# Reading the interface of a minibinder against a GNAT acetyltransferase

The starting design is a helical, 65-residue minibinder that sits mostly against loops of its target, a GNAT family acetyltransferase from Botrimarina mediterranea.

Target: MEAVRVLVLDVDTQDTTRSMDTHSIRFLSPGLAAEYAASGQLLYSEAYLERIDEDRMWCVGAESAEGLQSFAWLHEGIAEKEMNEGYHSATATEIRLSADAAFVFNVFTTPESRGLGLMPAILGHAATKLRRTRGVRWLVTTTEITNDAARAGFLKSGFREVGQYFRYGIGKQAWGSYPKPEGPIRGFA

Starting design: VSEEEAEKLLLKALKAQGASDEQIEKVMKEFREFLKEQGRSTYEQGQFIINYFLRKFGFPPNYPF

Structure prediction before any mutation:
């Protein structure tokens, strides 16, 4: 069994502005993402490349003279099970979202650059740009209920906890207890 | 991927590469501290993080990651 927190960022009511003079913060093009992946600096797969080309998958990163030091992936409209995987595939949970929401997953900051505010900066940049260019009002993410450090990091980035769900499975069958769909959250499967 | 599974995979890779007990202790300590602040990761992201730490400490990446 897995217990999971659901957190959301309302771009319209939160100050998502973050300034970094030591890093360039931007969305990565498919070509640049492939270069960072080839050098082992970015998680990159054919599945992610196909999604970027569909204009519904995004990768935002913080770059310095030393390379890519923080990144996050975002997908509009749905958190697919593989994007929201628990300890085992049986606890992977799809979250259906409103069309103006994006799911944040696979966040990474290098150990050497932690504590510099890179994660809030890349997520704030993504929120601001996707609001303007894609009409995304909501960022949505999840953490295990026991992961207080990740929760604290998302709270510092302007996220708020909106619910918790419980999930368990036997083989390919899964059951859960889910919060009432509300705001950007349309359902769970 | 659970933190426990990720630790087991990294430890296995370090032993397969012939890392000394001292090298293993140093790498695993830093890896555990990193995981305390790392959010949920897909299986592929877990493999990425393990290979990042292998490279950081001078070891080749482990496949089939």
């Amino acid at each position: 069994m897995e217990a999971v927190r659901v957190l959301v960022l309302d771009v319209d009511t939160q100050d998502t502005t973050r300034s970094m003079d030591t890093h360039s913060i931007r969305f990565l093009s498919p070509g640049l993402a492939a270069e960072y992946a080839a050098s082992g600096q970015l998680l990159y797969s054919e599945a992610y490349l196909e999604r970027i080309d569909e204009d519904r998958m995004w990768c935002v990163g913080a770059e310095s003279a030393e390379g890519l030091q923080s990144f996050a992936w975002l997908h509009e409209g749905i958190a697919e099970k593989e994007m929201n995987e628990g300890y085992h595939s049986a606890t992977a949970t799809e979250i259906r979202l409103s069309a103006d929401a994006a799911f944040v997953f696979n966040v990474f900051t290098t150990p050497e650059s932690r504590g510099l505010g890179l994660m809030p900066a890349i997520l704030g940049h993504a929120a601001t740009k996707l609001r303007r260019t894609r009409g995304v009002r909501w960022l949505v993410t999840t953490t295990e209920i026991t992961n207080d450090a990740a929760r604290a990091g998302f709270l510092k980035s302007g996220f708020r906890e909106v619910g918790q769900y419980f999930r368990y499975g036997i083989g390919k069958q899964a059951w859960g207890s889910y919060p009432k769909p509300e705001g950007p959250i349309r359902g769970f499967a | 991927v659970s933190e426990e599974e990720a630790e087991k995979l990294l430890l296995k890779a370090l032993k397969a590469q012939g890392a000394s007990d001292e090298q293993i202790e140093k790498v695993m300590k830093e890896f555990r501290e990193f995981l305390k602040e790392q959010g949920r990761s897909t299986y592929e992201q877990g493999q990425f993080i393990i290979n990042y730490f292998l490279r950081k400490f001078g070891f080749p990446p482990n496949y089939p990651f």

On the binder's third helix, F48 lies among target Q41, L42, L43, F71 and F108, while Y52 and K56 of that helix reach target E112. The second helix meets target R114, and the connecting loop touches target N106, E144 and N147.

All structures, and all judgements of stronger, weaker or unchanged binding, are computed rather than measured. Each design makes swaps in the parent sequence, the best binder so far.

## 1. Q38E and Y52F

Do Q38E and Y52F leave binding unchanged?

Prediction: No, binding is expected to go down.

In the binder's loop, Q38 hydrogen-bonds with target V107 and N147; glutamate instead forms a salt bridge with target R114. Phenylalanine at binder position 52 still touches target T110 and P111 but lacks the hydroxyl that bonds to E112. The binder also shifts, and neither swap can be blamed alone.

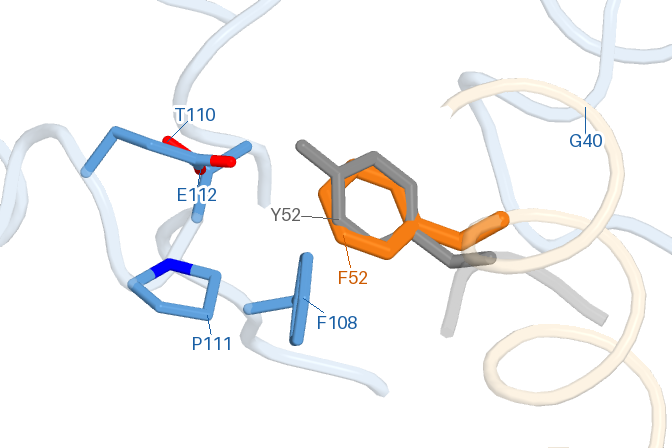
Y52F near target F108, T110, P111 and E112, with the old side chain grey, the new one orange and target residues blue. The close-ups each come from a single predicted structure, whose polar contacts are dashed; the text goes by what most predictions agree on, which may be fewer bonds.

## 2. Q38P

What is the verdict on Q38P?

Prediction: Detrimental to modelled binding.

Proline rests against target A150, and the hydrogen bonds to target V107 and N147 disappear. Nearby, binder R40 loses its salt bridge to target E144. Both replacements of binder Q38 give up the same hydrogen bonds, suggesting that these help seat the loop in this pose.

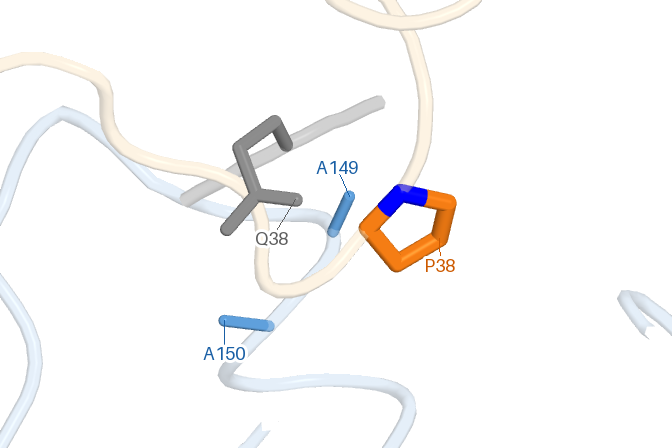
Q38P near target A149 and A150, with the old binder laid onto the new pose.

## 3. T42N and R55N

Is complex formation favoured or disfavoured by T42N with R55N?

Prediction: Disfavoured.

In the parent sequence, loop residue T42 touches target M83 and hydrogen-bonds to target N106, while R55 on the third helix bonds to the backbone of target G40. The new design cannot be placed reliably, so what either asparagine does is unknown.

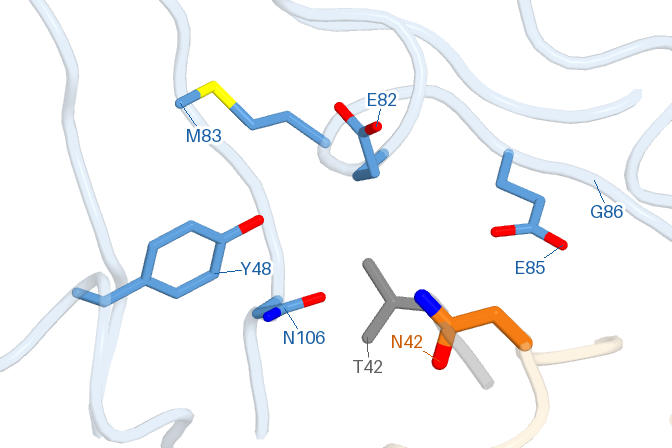
T42N near target M83, E85, G86 and N106.

## 4. Q45N and F48W

Does the design with Q45N and F48W bind better than the parent sequence?

Prediction: No, it is computed to be a far poorer binder.

Binder Q45 lies against target L43 and N106, one helical turn from binder F48 in its largely hydrophobic site. No dependable structure emerges after the swaps. Asparagine may be too short or tryptophan too bulky, but their effects cannot be separated.

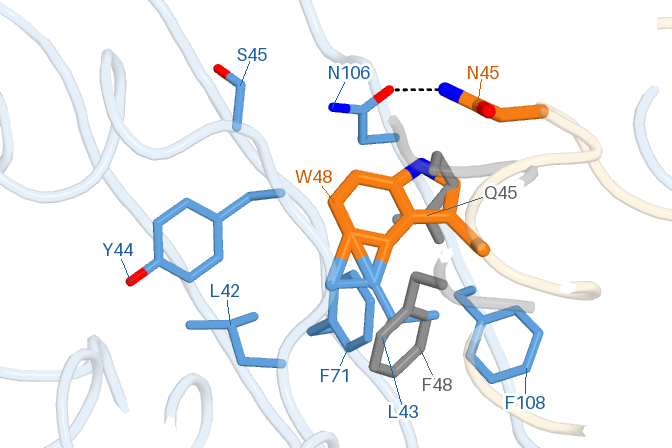
F48W and Q45N near target L42, L43, F71, N106 and F108.

## 5. Y52G

Is the Y52G design likely to gain or lose affinity?

Prediction: Likely to lose a great deal.

The tyrosine covers target F108, T110 and P111 and hydrogen-bonds to E112. Glycine has no side chain to do either job and tends to destabilise helices. Both effects could contribute, though the resulting pose is uncertain.

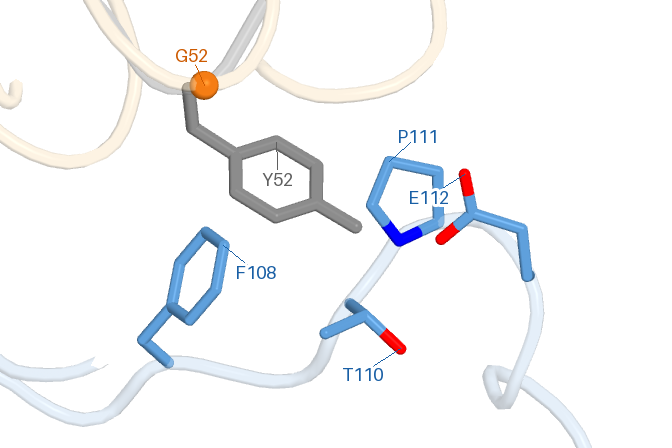
Y52G laid onto the earlier design's pose, near target F108, T110, P111 and E112.

## 6. P64K and F65M

Do P64K and F65M leave binding unchanged?

Prediction: No, computed binding goes up, and this design becomes the parent sequence.

Neither position in the binder's tail holds a lasting target contact, before or after, so direct contacts do not explain the gain. The pose shifts: binder R55 now meets target Q41 and binder P61 meets target G40. The binder's first two residues release target G86 and Y87, and its Q38 loses the bond to target N147.

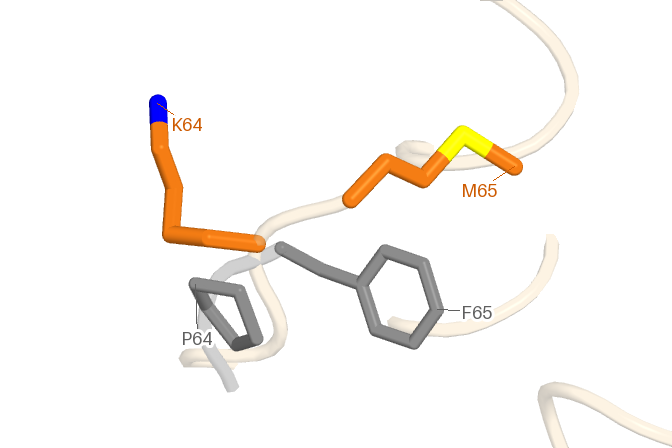
P64K and F65M, with no target residue close enough to draw.

## 7. R40K and R55L

What is the verdict on R40K with R55L?

Prediction: Strongly detrimental to modelled binding.

In the shifted pose, binder R40 leans on target Y87, while binder R55 touches target Q41 and bonds to the backbone of target S39. Lysine keeps the charge but lacks arginine's flat end group, and leucine's side chain cannot hydrogen-bond. Either could matter; there is no trustworthy pose to consult.

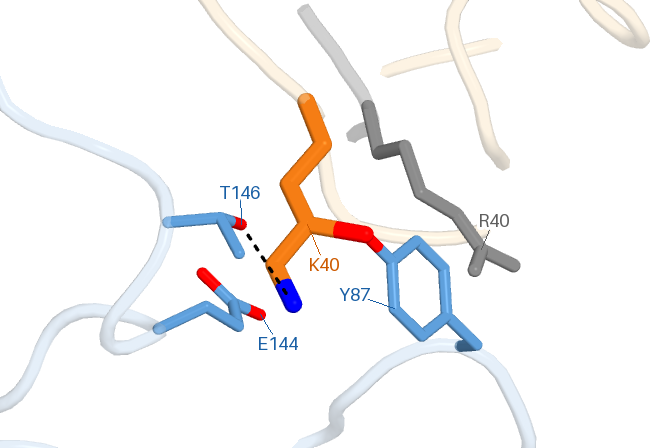
R40K near target Y87, E144 and T146.

## 8. E44L

Does E44L favour or disfavour complex formation?

Prediction: Formation is disfavoured.

Early in the binder's third helix, E44 rests against target L43. Leucine, although more hydrophobic, finds no consistent partner. Binder F34 also loses its packing against target R114, and binder Y52 against target F108, so the cost may be spread across the interface.

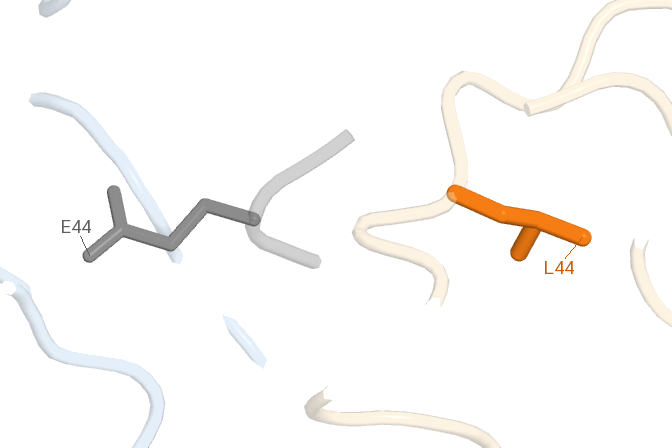
E44L, with the old binder laid onto the new pose and no target residue close enough to draw.

## 9. E44L and Q45K

Is the design with E44L and Q45K a better binder than the parent sequence?

Prediction: No, they are computed to be about on par, and the parent sequence stays.

Leucine again finds no partner. Lysine keeps the glutamine's contact with target L43 and adds a hydrogen bond to target N106, while binder Y43 reaches target G86. Since E44L alone fares worse, Q45K appears to compensate, perhaps through that bond.

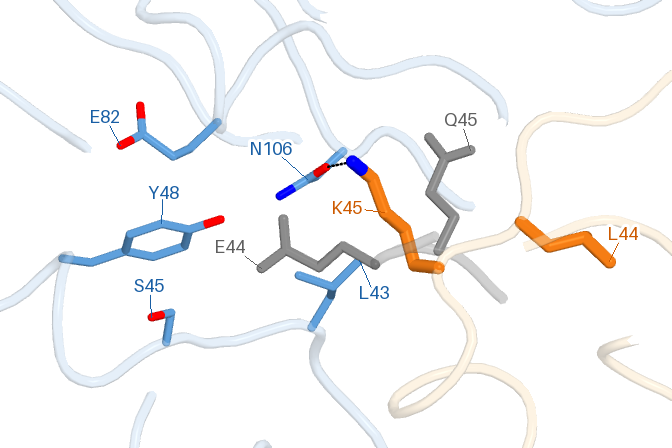
Q45K and E44L near target L43, S45, Y48, E82 and N106.

## 10. T42I and Y43Q

Are T42I and Y43Q together likely to raise or lower affinity?

Prediction: Likely to lower it sharply.

Binder T42 touches target E85, a contact that isoleucine fails to keep. Binder position 43 has no regular target contact with either side chain. A nonpolar group may suit this acidic loop poorly, or losing tyrosine may unsettle the binder itself; the contacts hardly explain so large a drop.

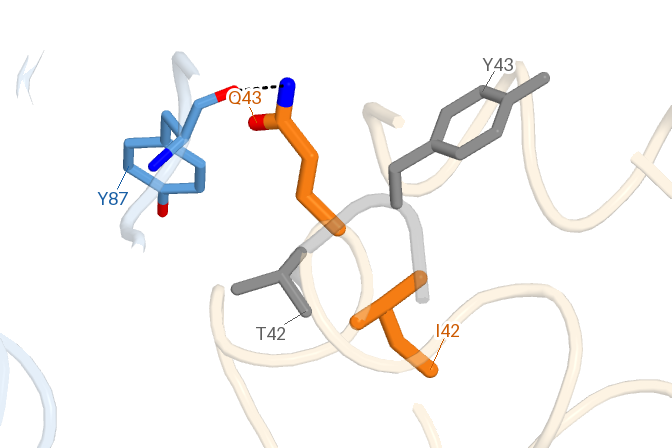
T42I and Y43Q near target Y87, with the old binder laid onto the new pose.

## 11. R40E

Does R40E leave binding unchanged?

Prediction: No, modelled binding goes down.

Arginine simply lies against target Y87, whereas glutamate touches and hydrogen-bonds with target Y87, T146 and N147. These added contacts do not account for the loss. One possibility is that a negative charge sits badly near target E144.

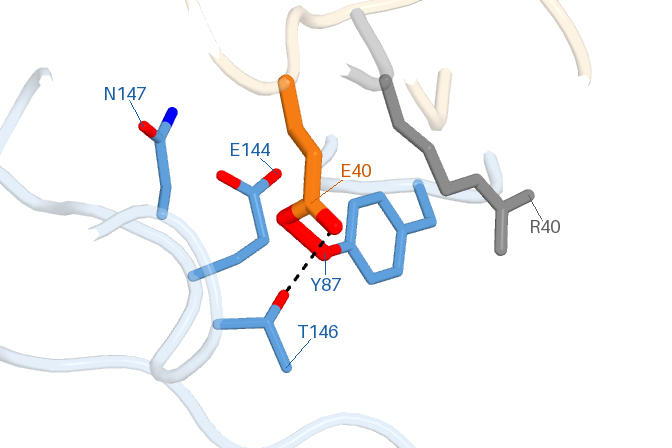
R40E near target Y87, E144, T146 and N147.

## 12. S41F and R55Y

What is the verdict on S41F with R55Y?

Prediction: Beneficial to computed binding, and both swaps join the parent sequence.

Binder S41 only grazes target Y87, and phenylalanine makes no persistent contact. At binder position 55, tyrosine gives up arginine's bond to the backbone of target S39 and lies against target S39 and Q41. A broad ring may fit this surface well, but neither swap is tested alone.

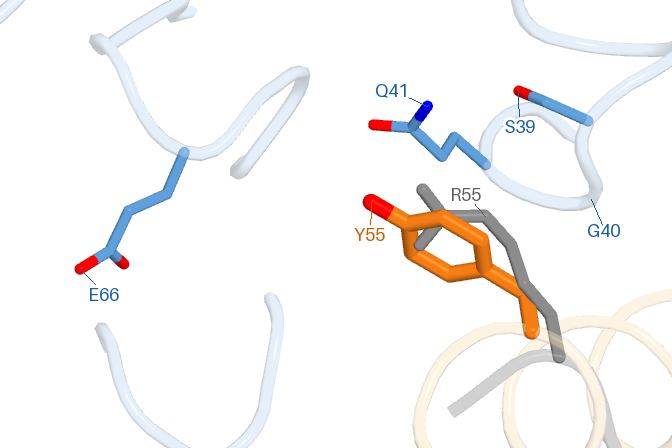
R55Y near target S39, G40, Q41 and E66.

## 13. F48L

Is complex formation favoured or disfavoured by F48L?

Prediction: Strongly disfavoured.

The phenylalanine nestles among target Q41, L42, L43, F71 and F108. With leucine, the binder has no reliable placement. Hydrophobicity alone seems insufficient: considered alongside the tryptophan of design 4, this suggests a site matched to phenylalanine's size and flat shape.

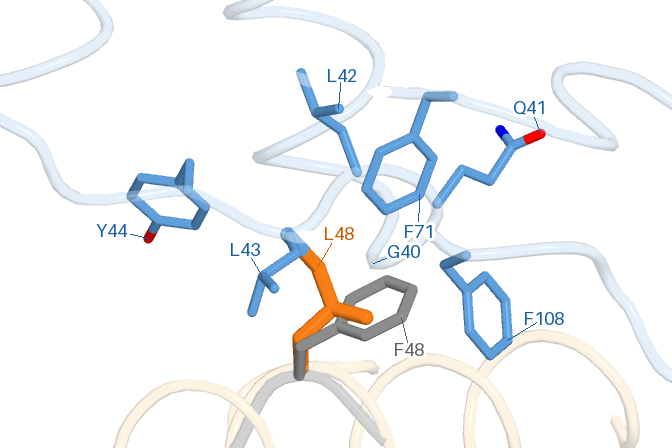
F48L near target Q41, L42, L43, F71 and F108.

## 14. Y52E

Does the Y52E design bind better than the parent sequence?

Prediction: No, it is expected to bind far more poorly.

The swap removes the ring covering target F108, T110 and P111, and replaces a hydrogen-bond donor to target E112 with a like charge. The new pose is unresolved. Repulsion may contribute, but the loss shared with glycine points to the missing tyrosine contacts.

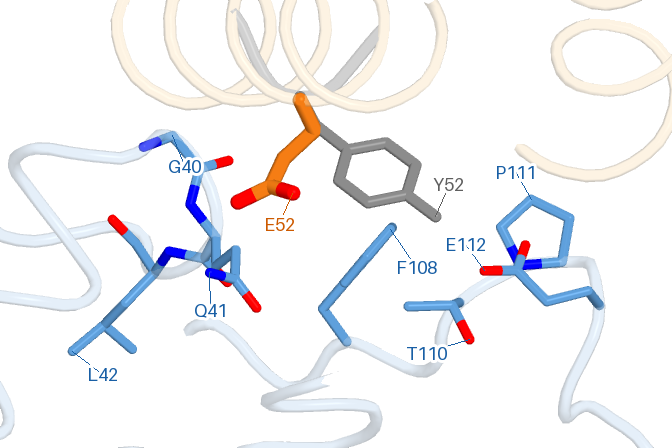
Y52E laid onto the earlier design's pose, near target F108, T110, P111 and E112.

## 15. K56Y and P61H

Is the design with K56Y and P61H likely to gain or lose affinity?

Prediction: Likely to lose heavily.

Binder K56 forms a salt bridge with target E112, and P61 in the binder's tail sits against target S39 and G40. Tyrosine removes the charge, while histidine replaces a compact, rigid residue. Either might be responsible, and the resulting arrangement is uncertain.

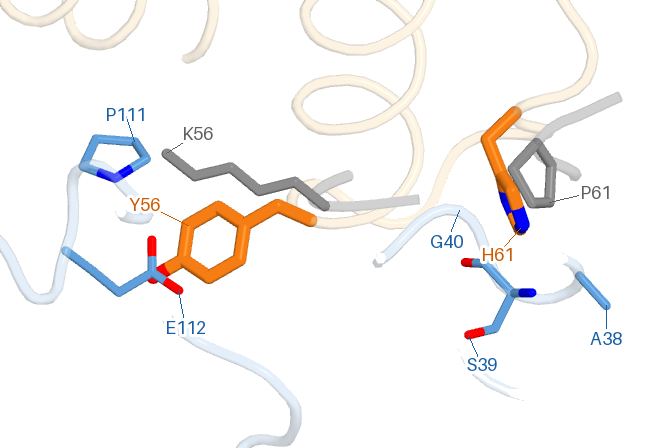
P61H and K56Y near target S39, G40, P111 and E112.

## 16. T42N

Does T42N leave binding unchanged?

Prediction: No, binding is expected to go up, and the swap is kept.

Asparagine preserves threonine's contact with target E85 and adds a hydrogen bond to its backbone, a plausible source of the gain. Binder R40 gains a hydrogen bond to target Y87, and binder E44 trades one with target Y48 for one with target S45. In design 3, the same swap accompanies R55N and starts from a different pose; either difference could explain the opposite outcome.

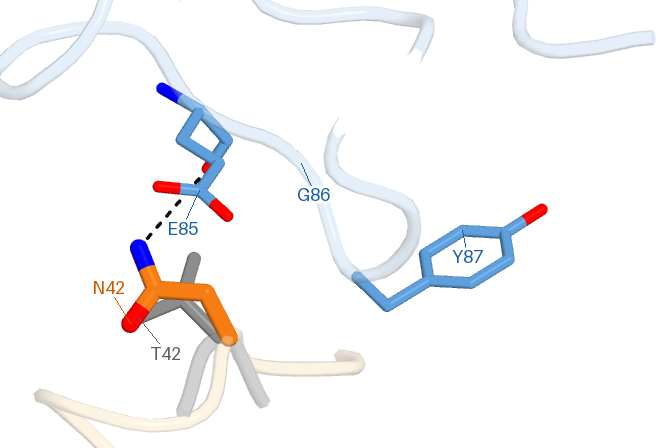
T42N near target E85, G86 and Y87.

## What this target wants from a binder

Design 16 is the best overall, carrying S41F, T42N, R55Y, P64K and F65M. It is predicted to bind far better than the starting design, with a confidently modelled interface.

Final design: VSEEEAEKLLLKALKAQGASDEQIEKVMKEFREFLKEQGRFNYEQGQFIINYFLYKFGFPPNYKM

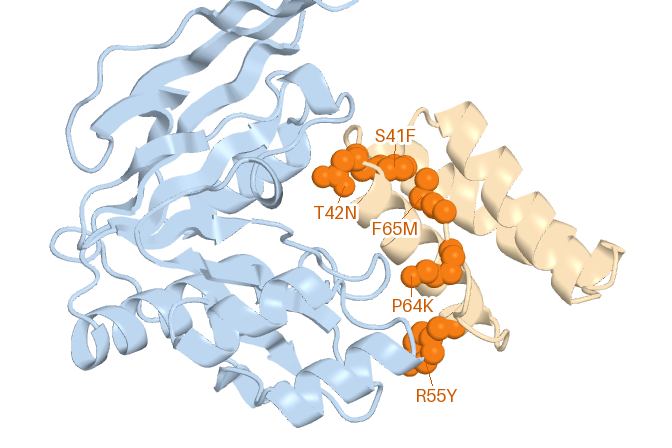
The whole final complex, with the target pale blue, the binder pale orange and side chains that differ from the start as orange spheres.

The predictions favour an aromatic centre on the binder's third helix: phenylalanine at 48 against target L42, L43, F71 and F108, and tyrosine at 52 spanning target F108, T110, P111 and E112. Binder F34 extends this packing, while binder E37 and K56 pair with target R114 and E112 respectively.

Around that centre, they favour hydrogen-bonding side chains on the binder: arginine at 40, asparagine at 42, glutamate at 44, and glutamine or possibly lysine at 45. Binder Y55 and P61 cover target S39 to Q41, though the evidence for them comes from paired swaps, as it does for binder positions 41, 56, 64 and 65.

The predictions argue most strongly against removing the binder's rings at 48 and 52. They also disfavour glutamate at 40, leucine alone at 44 and, in the starting pose, proline at 38.